Interviewer: The target is a DNA breaking-rejoining protein from an unclassified Acinetobacter, possibly a single domain of it.

Target sequence: MKFILIFVLILSGCSNIQNGIFLTKELPTAKLNQKYYFEIKMKEQGIIQDKFYVETNINKESGLVVVPNQGVNFMHSSTIIEGTPKNVGEYNIHISGVARSGLKKFDKTFILIVNE

Starting antibody Fv: VH: DVQLQESGPSLVKPSQTLSLTCSVTGDSISDGHWSWIRKFPGNRLEYMGYVRNKGNAYYNPSLKSRISITRDTSKNQYYLDLNSVTTEDTATYYCANYGLSYWGQGTLVTVSA VL: DIVLTQSPATLSVTPGNSVSLSCRASQSVYSELHWYQQKSHESPRLLIKFASQSASGIPSRFSGSGSGTDFTLSINSVETEDFGMYFCQQRLDNPRTFGGGTKLEIK

Predicted complex (target, then binder):
């Protein structure tokens, strides 16, 4: 019982992840050398700005940029992916943080696939 | 009421490793990402890197071969190790949260023979 | 790396007058730009986040504007406690980078 409780507390980050805040479930596929614009939308629950993290392997050679936290205020948050992709393959966009409502954690990786 | 405090030596000899500790209160370091920044003489600021809530780190490519950022969640501390220092590493070192809205007081580290 | 160029390097002002500080990015950072104040022997203090949003507890005489590559920090009716260094910082891309700073000093 005590050992299980300690183990659950160590893993509580995974058990406390509530990705229902994301309205966007997946990214549409991009095409090589074609303009791409997509907004990863979240529910209007608000985020804690100091605990909102967007990380990606999209680099400057990709032709793409990720613009985090484009909301007018912390009640409406979105992450934009835009540009003209120069390479076939896939990219990861990892969005994690804490919602204002109930201090619920979110942690989701979106996959962007670039096809010919 | 998040507070960060740097600690470590104020003087390091060339070729040695500079090692600093950031103690965090008012938040759990396992719930966020945590940064190191330095300010050189002449007011140039450099972002050095951060440790993630999962324990892995990002390093500024300018420092990649020399820098390590680690943490100990049981002590609520995270650490900077900068290897093979030269006098050009003389700077005031700051720990800060990922958003750079909370900063430590800073600690001057002089690299001198 | 995204280079931030601040101008002027030094700005001399009589308290009560208004000033504007410039920060220009080598490429668009959209609105992913913060402004910091640093007085002697203090750590940086966040003033303006995301180009134009006031940070908590910051006097209303500080305001920010701009997007893309051209950003301005405005200080209306400068007070004696405002003298010190001012830095812009971009958070669009890693490594995060800072401008070279503007020193605000008494005329």
């Amino acid at each position: 019982m005590k050992f299980i409780l300690i183990f659950v507390l160590i893993l509580s980050g995974c058990s406390n992840i509530q990705n229902g805040i994301f309205l966007t479930k997946e990214l549409p596929t991009a095409k090589l050398n074609q303009k791409y614009y997509f907004e990863i939308k979240m529910k209007e629950q608000g985020i804690i700005q100091d605990k909102f993290y967007v990380e990606t392997n999209i680099n400057k050679e990709s032709g793409l940029v990720v613009v985090p936290n484009q909301g007018v205020n912390f009640m409406h948050s979105s992450t934009i992916i835009e540009g003209t992709p120069k390479n076939v393959g896939e990219y990861n966009i990892h969005i994690s943080g804490v919602a204002r409502s109930g201090l619920k954690k979110f942690d989701k990786t979106f996959i962007l696939i670039v096809n010919e | 009421d998040v507070q960060l405090q740097e600690s470590g030596p104020s003087l390091v000899k060339p070729s040695q490793t500079l090692s600093l500790t950031c103690s965090v209160t008012g938040d759990s370091i396992s719930d966020g990402h945590w940064s190191w920044i330095r300010k050189f003489p002449g007011n140039r600021l450099e972002y050095m890197g951060y440790v993630r809530n999962k324990g892995n780190a990002y390093y500024n490519p300018s420092l990649k071969s020399r820098i390590s950022i680690t943490r100990d969640t049981s002590k609520n501390q995270y650490y900077l190790d900068l290897n093979s220092v030269t006098t050009e590493d003389t700077a005031t070192y700051y720990c800060a949260n990922y958003g750079l809205s909370y900063w430590g007081q800073g600690t001057l580290v002089t690299v001198s023979a | 790396d995204i280079v931030l160029t601040q101008s002027p390097a030094t700005l001399s002002v009589t308290p009560g007058n208004s000033v504007s500080l410039s920060c220009r990015a080598s490429q668009s950072v959209y609105s992913e730009l913060h402004w910091y104040q640093q007085k002697s022997h203090e750590s940086p203090r966040l003033l303006i986040k995301f180009a134009s949003q006031s940070a908590s507890g910051i006097p209303s005489r500080f305001s920010g504007s701009g997007s893309g590559t051209d950003f301005t920090l405005s200080i209306n009716s400068v007070e004696t406690e405002d003298f010190g260094m001012y830095f812009c910082q971009q958070r669009l891309d890693n490594p995060r980078t800072f401008g070279g700073g503007t020193k605000l000093e008494i005329k």

Designer: All structures here are computer models, and their effects on binding are predicted rather than measured.

Interviewer: Numbering the heavy chain (HC) and light chain (LC) each sequentially, what does LC L92Y do? That leucine rests against target Val65 and Val67.

Designer: It is expected to reduce affinity sharply. Tyrosine reaches target Pro68 and hydrogen-bonds to the Val66 backbone, but leaves the original valines, while LC Tyr30 loses target Glu82. The ring probably fits this hydrophobic patch poorly. The starting design remains our reference.

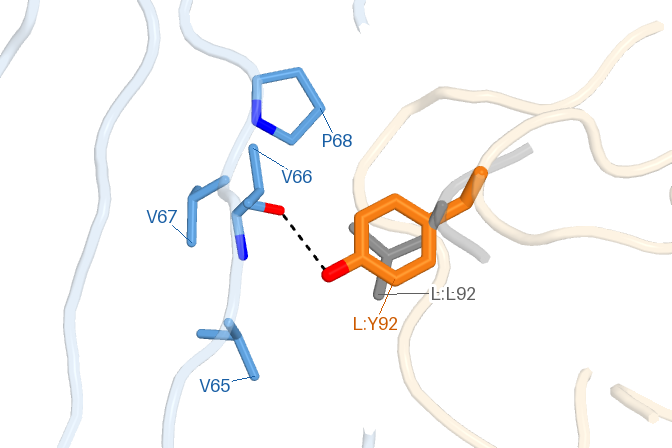
LC L92Y near target Val65 to Pro68, with the old side chain gray, the new one orange and the target blue. Throughout, dashed lines are the polar contacts of just the one model drawn; the discussion ignores those that don't recur across predictions.

Interviewer: What about HC Y98G with LC E32T? The old residues touch target Tyr53 and Pro68, respectively.

Designer: A large drop in affinity is predicted, and the model finds no reliable binding arrangement. Shortening both side chains may remove too much support, though neither can be blamed individually.

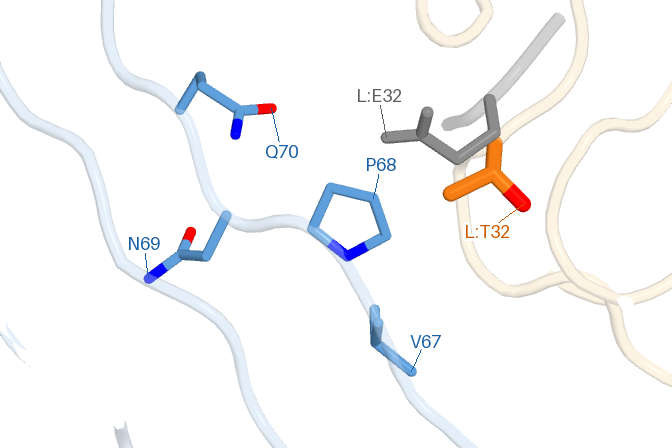
LC E32T beside target Val67, Pro68, Asn69 and Gln70.

Interviewer: HC D31W and HC R52H replace residues that form salt bridges with target Lys105 and Glu55, respectively. How does that mutant fare?

Designer: This pair, too, is expected to reduce affinity greatly, and its placement is uncertain. Tryptophan cannot supply aspartate's charge, and histidine is usually neutral, but their effects cannot be separated.

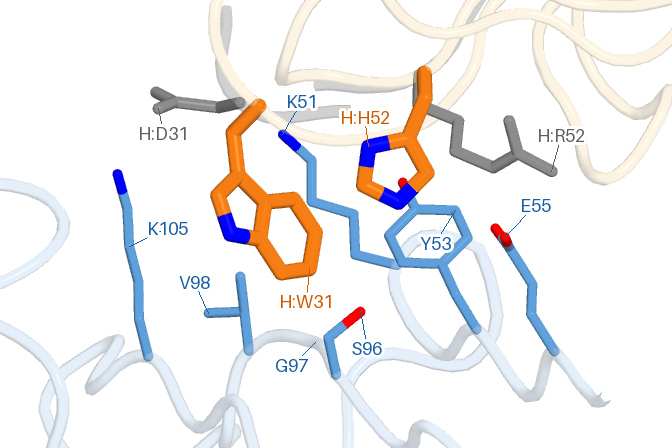
HC D31W and R52H overlaid on the earlier pose, near target Lys51, Tyr53, Glu55 and Lys105.

Interviewer: HC Ser101 hydrogen-bonds to target Asp50. What happens with S101R?

Designer: Predicted affinity falls. Arginine makes a salt bridge with Asp50, and LC Phe50 picks up target Phe74, but LC Tyr30 no longer packs against target Glu82. Accommodating the long side chain may shift the interface.

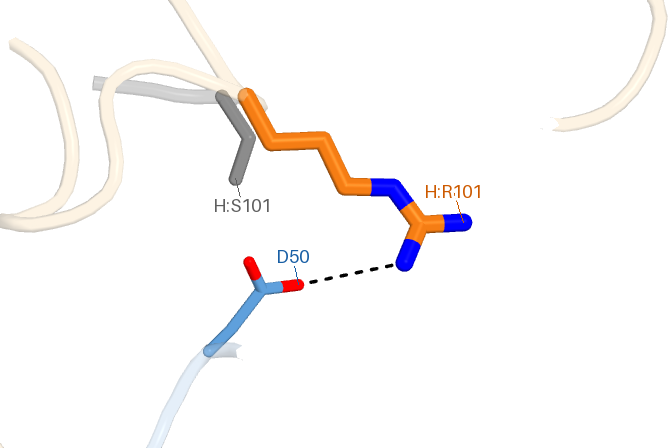
HC S101R next to target Asp50.

Interviewer: And HC Y98F, where the tyrosine lies against target Tyr53?

Designer: That is expected to reduce affinity. Phenylalanine keeps the contact, and LC Lys49 and Phe50 gain packing on target Gln49, so the contacts don't explain the loss. Perhaps the position prefers a polar tip.

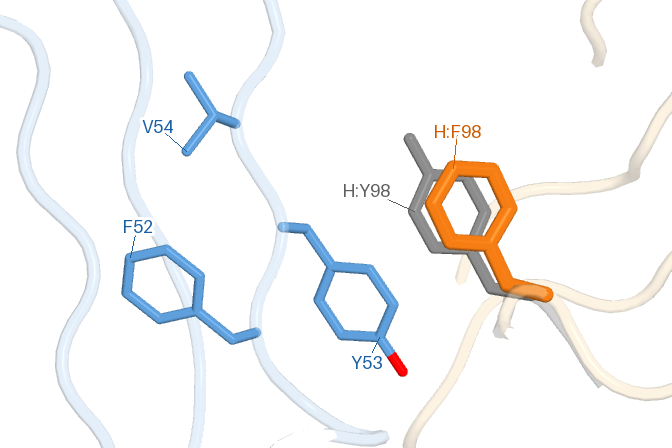
HC Y98F near target Phe52, Tyr53 and Val54.

Interviewer: Consider LC K49R with LC L92V. The framework lysine hydrogen-bonds to target Gln49, and the leucine covers target Val65 and Val67.

Designer: Affinity is expected to fall steeply, with no dependable model of the complex. Both mutations conserve chemistry but alter shape, which may matter at either site.

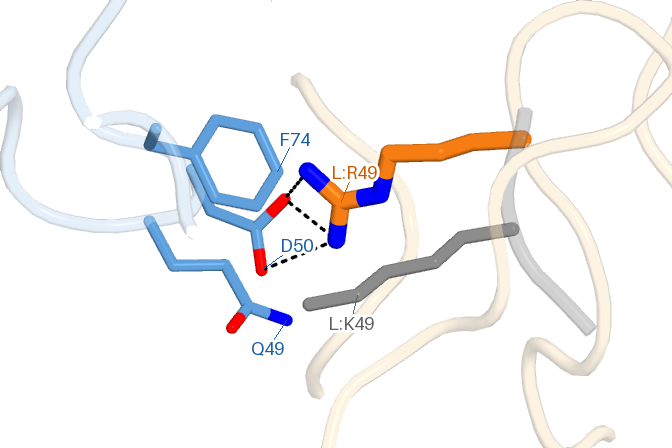
LC K49R near target Gln49, Asp50 and Phe74.

Interviewer: HC Gly99, in the third binding loop, only grazes target Asp50. What does G99H bring?

Designer: It is expected to enhance affinity and becomes the reference. Histidine packs against target Asp50 and Tyr53 and hydrogen-bonds to the backbone of Gln49, Asp50 and Phe52. A polar side chain in this empty space apparently outweighs the loss of the salt bridge between HC Lys54 and target Asp107.

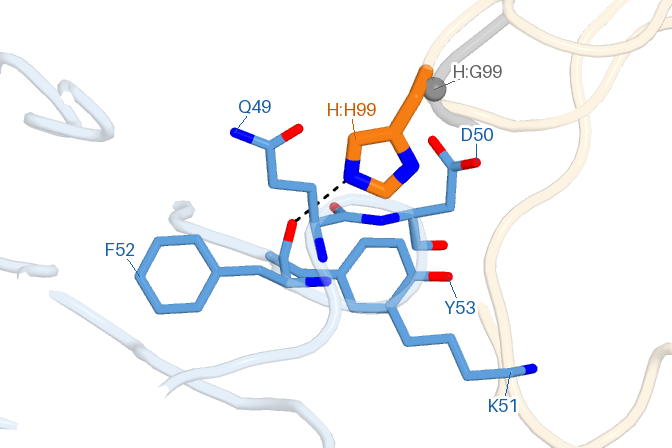
HC G99H beside the target stretch from Gln49 to Tyr53.

Interviewer: How about HC R52T with LC E32Q? The arginine pairs with target Glu55, and the glutamate sits against target Val67 and Pro68.

Designer: Together they are expected to enhance affinity, so both carry forward. Threonine hardly reaches Glu55, while glutamine keeps Val67 and hydrogen-bonds to the Pro68 backbone, something an amide can do as a donor. HC Asn53 gains a hydrogen bond to target Ser96, and HC Lys54 recovers target Asp107. The arginine's salt bridge seems dispensable here, though neither mutation earns the credit alone.

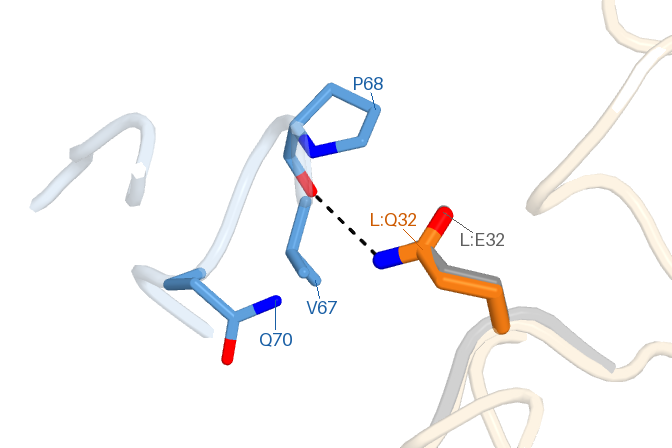
LC E32Q near target Val67, Pro68 and Gln70.

Interviewer: LC Phe50 just brushes target Gln49. What of F50M?

Designer: Predicted affinity is essentially unchanged, so the reference stands. Methionine skims target Pro68, while HC Lys54 meets target His94 and LC Asp93 meets target Lys60. With such light contact, position 50 probably contributes little here.

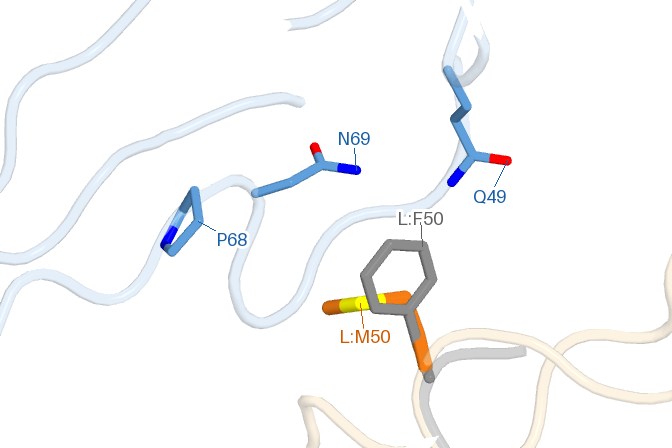
LC F50M near target Gln49, Pro68 and Asn69.

Interviewer: HC H99S replaces the histidine that touches target Asp50, Tyr53 and the nearby backbone. What follows?

Designer: Little change in affinity is expected, and histidine stays. Serine packs against Asp50 and hydrogen-bonds to it. Engaging that residue with a polar side chain may matter more than having a ring.

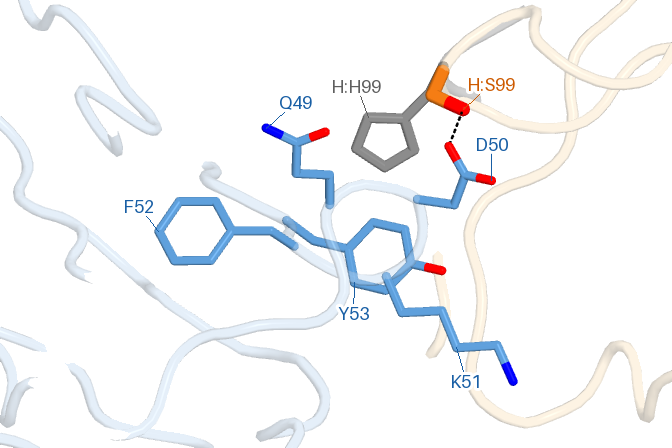
HC H99S alongside target Gln49 to Tyr53.

Interviewer: LC Tyr30 spans target Val65, Val67 and Glu82, hydrogen-bonding to the glutamate. What about Y30L?

Designer: The mutant is expected to have reduced affinity. Leucine retains only Val67, and LC Gln53 loses its hydrogen bond to target Gln49. Tyrosine likely suits this mixed surface by offering a ring to the valines and a hydroxyl to the acid.

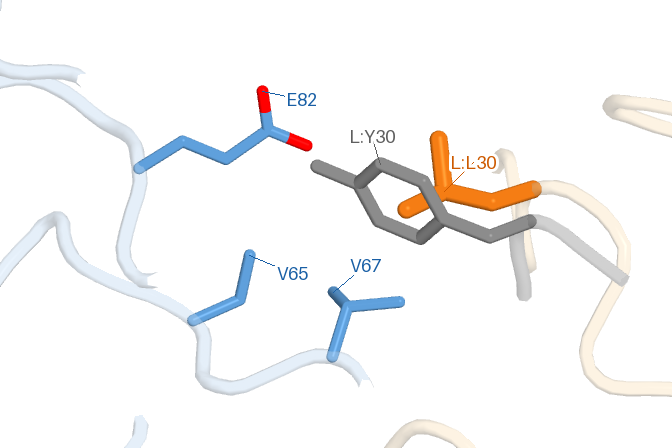
LC Y30L near target Val65, Val67 and Glu82.

Interviewer: Take HC N53Y with HC Y98E. The asparagine hydrogen-bonds to target Ser96, and the tyrosine rests on target Tyr53.

Designer: Enhanced affinity is expected, making this the new reference. The incoming tyrosine packs against target Asp107 and hydrogen-bonds to it, while HC Glu98 keeps touching target Tyr53. Backbone hydrogen bonds also appear from HC Ser30, Asp31 and His33 to target Lys105, Lys51 and Tyr53, respectively, although HC His99 loses its bond to the target Asp50 backbone. The pair may seat the first HC loop more closely.

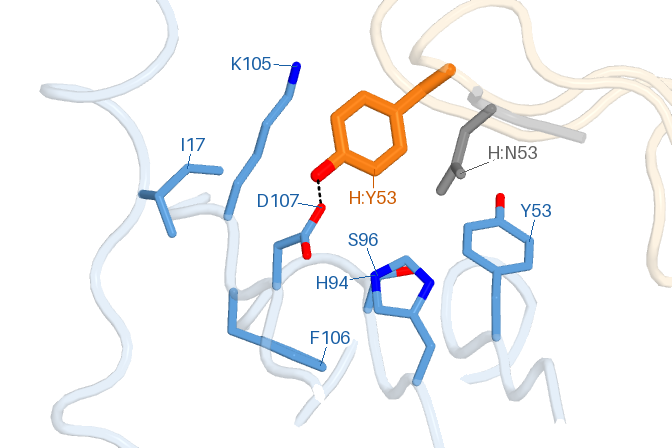
HC N53Y near target Ser96, Lys105, Phe106 and Asp107.

Interviewer: And LC F50Y with LC L92F? Phe50 now contacts target Gln49 and Gln70, while Leu92 still covers target Val65 and Val67.

Designer: The combination is expected to reduce affinity. The tyrosine contacts target Phe74 instead, and the phenylalanine scarcely meets target Val65 and Val66. HC Tyr53 gains target Ser96, but packing is lost between LC Tyr30 and target Val65, and between HC Tyr50 and target Glu55. As with L92Y, a ring may fit poorly, though F50Y could contribute.

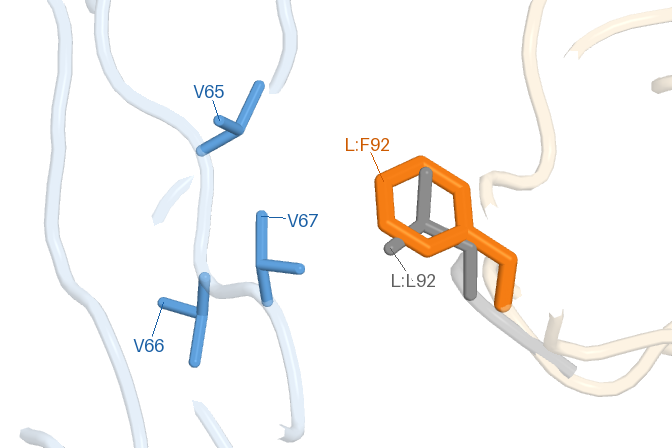
LC L92F beside target Val65, Val66 and Val67.

Interviewer: HC Y53D and HC S101P replace residues that hydrogen-bond to target Asp107 and Asp50, respectively. What is the result?

Designer: A large reduction in affinity is expected. The new aspartate puts negative charge near Asp107, proline makes only slight contact with Asp50, and the first HC loop loses its recently gained backbone bonds. Repulsion and lost hydrogen bonding could both contribute.

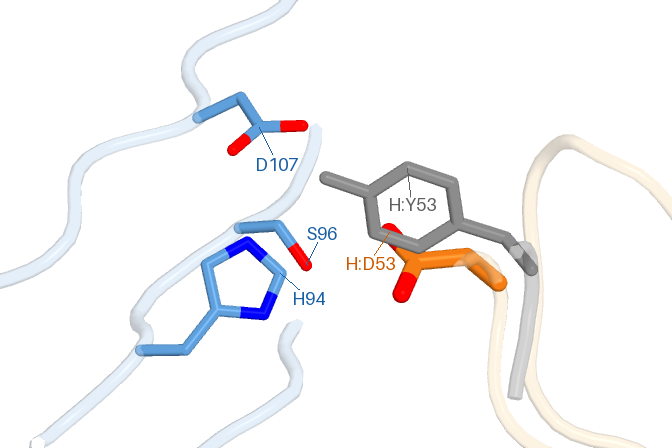
HC Y53D near target His94, Ser96 and Asp107, with the earlier binder overlaid on the new pose.

Interviewer: What about HC Y50V with LC S31T? The tyrosine packs against and hydrogen-bonds to target Glu55, while the serine is marginally in touch with target Gln70.

Designer: Predicted affinity drops substantially. Valine makes no stable contact, and threonine stays peripheral. HC Tyr58 takes up a hydrogen bond to Glu55 and some packing appears elsewhere, but HC His33 loses its bond to that glutamate, and HC Ser30 and Asp31 lose their backbone bonds. Disruption around Glu55 is the likelier cause, though it isn't isolated.

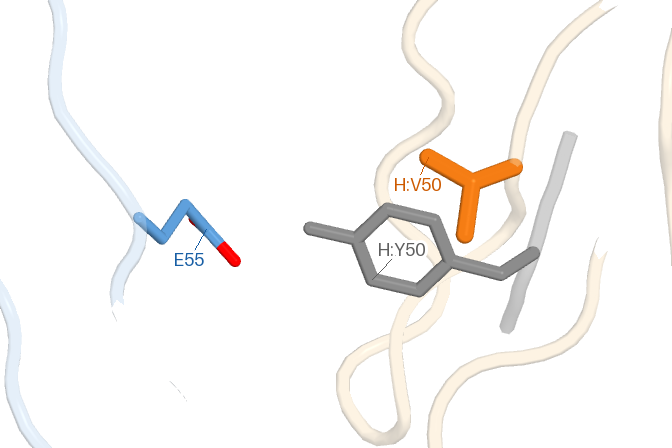
HC Y50V near target Glu55.

Interviewer: HC Ser30 hydrogen-bonds through its backbone to target Lys105. What does S30V do?

Designer: It is expected to leave affinity about the same, and serine stays. Valine preserves the bond, which plausibly needs no particular side chain.

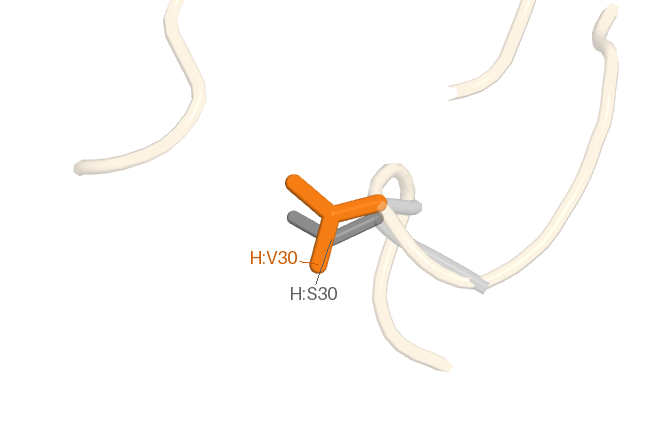
HC S30V, with no target residue close enough to be drawn.

Interviewer: Which design comes out best?

Designer: The reference carrying HC R52T, N53Y, Y98E and G99H with LC E32Q. It is expected to enhance affinity greatly over the start, and its interface is modelled with confidence.

Its sequence: VH: DVQLQESGPSLVKPSQTLSLTCSVTGDSISDGHWSWIRKFPGNRLEYMGYVTYKGNAYYNPSLKSRISITRDTSKNQYYLDLNSVTTEDTATYYCANEHLSYWGQGTLVTVSA VL: DIVLTQSPATLSVTPGNSVSLSCRASQSVYSQLHWYQQKSHESPRLLIKFASQSASGIPSRFSGSGSGTDFTLSINSVETEDFGMYFCQQRLDNPRTFGGGTKLEIK

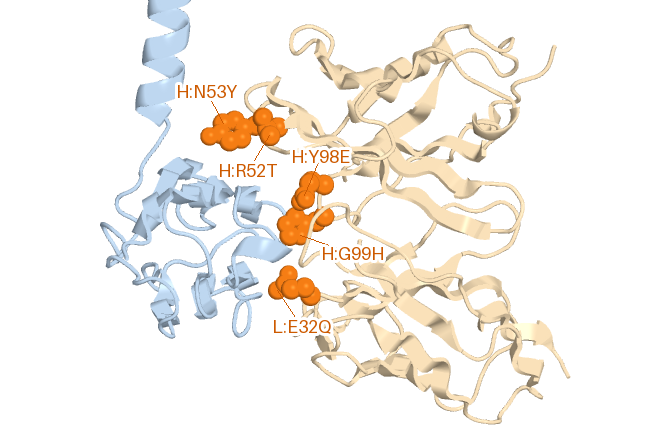
The final complex, with the target pale blue, the binder pale orange and the mutated side chains as orange spheres.

Interviewer: So what does this target want from a binder?

Designer: The predictions favor polar partners for its acidic residues: HC His33 and Tyr50 at target Glu55, HC Tyr53 and Lys54 at target Asp107, and histidine or serine at HC 99 with HC Ser101 at target Asp50. HC Asp27 and Asp31 supply opposite charges for target Lys51 and Lys105. HC Glu98 against target Tyr53 and the small HC Thr52 belong to favored combinations.

On the light chain, they favor Tyr30 and Leu92 over the target's Val65 and Val67, a neutral Gln32 toward the target's Pro68 backbone, and keeping Lys49 at target Gln49. HC 30 tolerates valine, and LC 50 methionine.

They argue against rings at LC 92, leucine at LC 30, phenylalanine at HC 98 and arginine at HC 101. Paired mutations also caution against placing an acid beside target Asp107 or removing the tyrosine at target Glu55. An added salt bridge or hydrogen bond seems worthwhile only when the surrounding fit holds.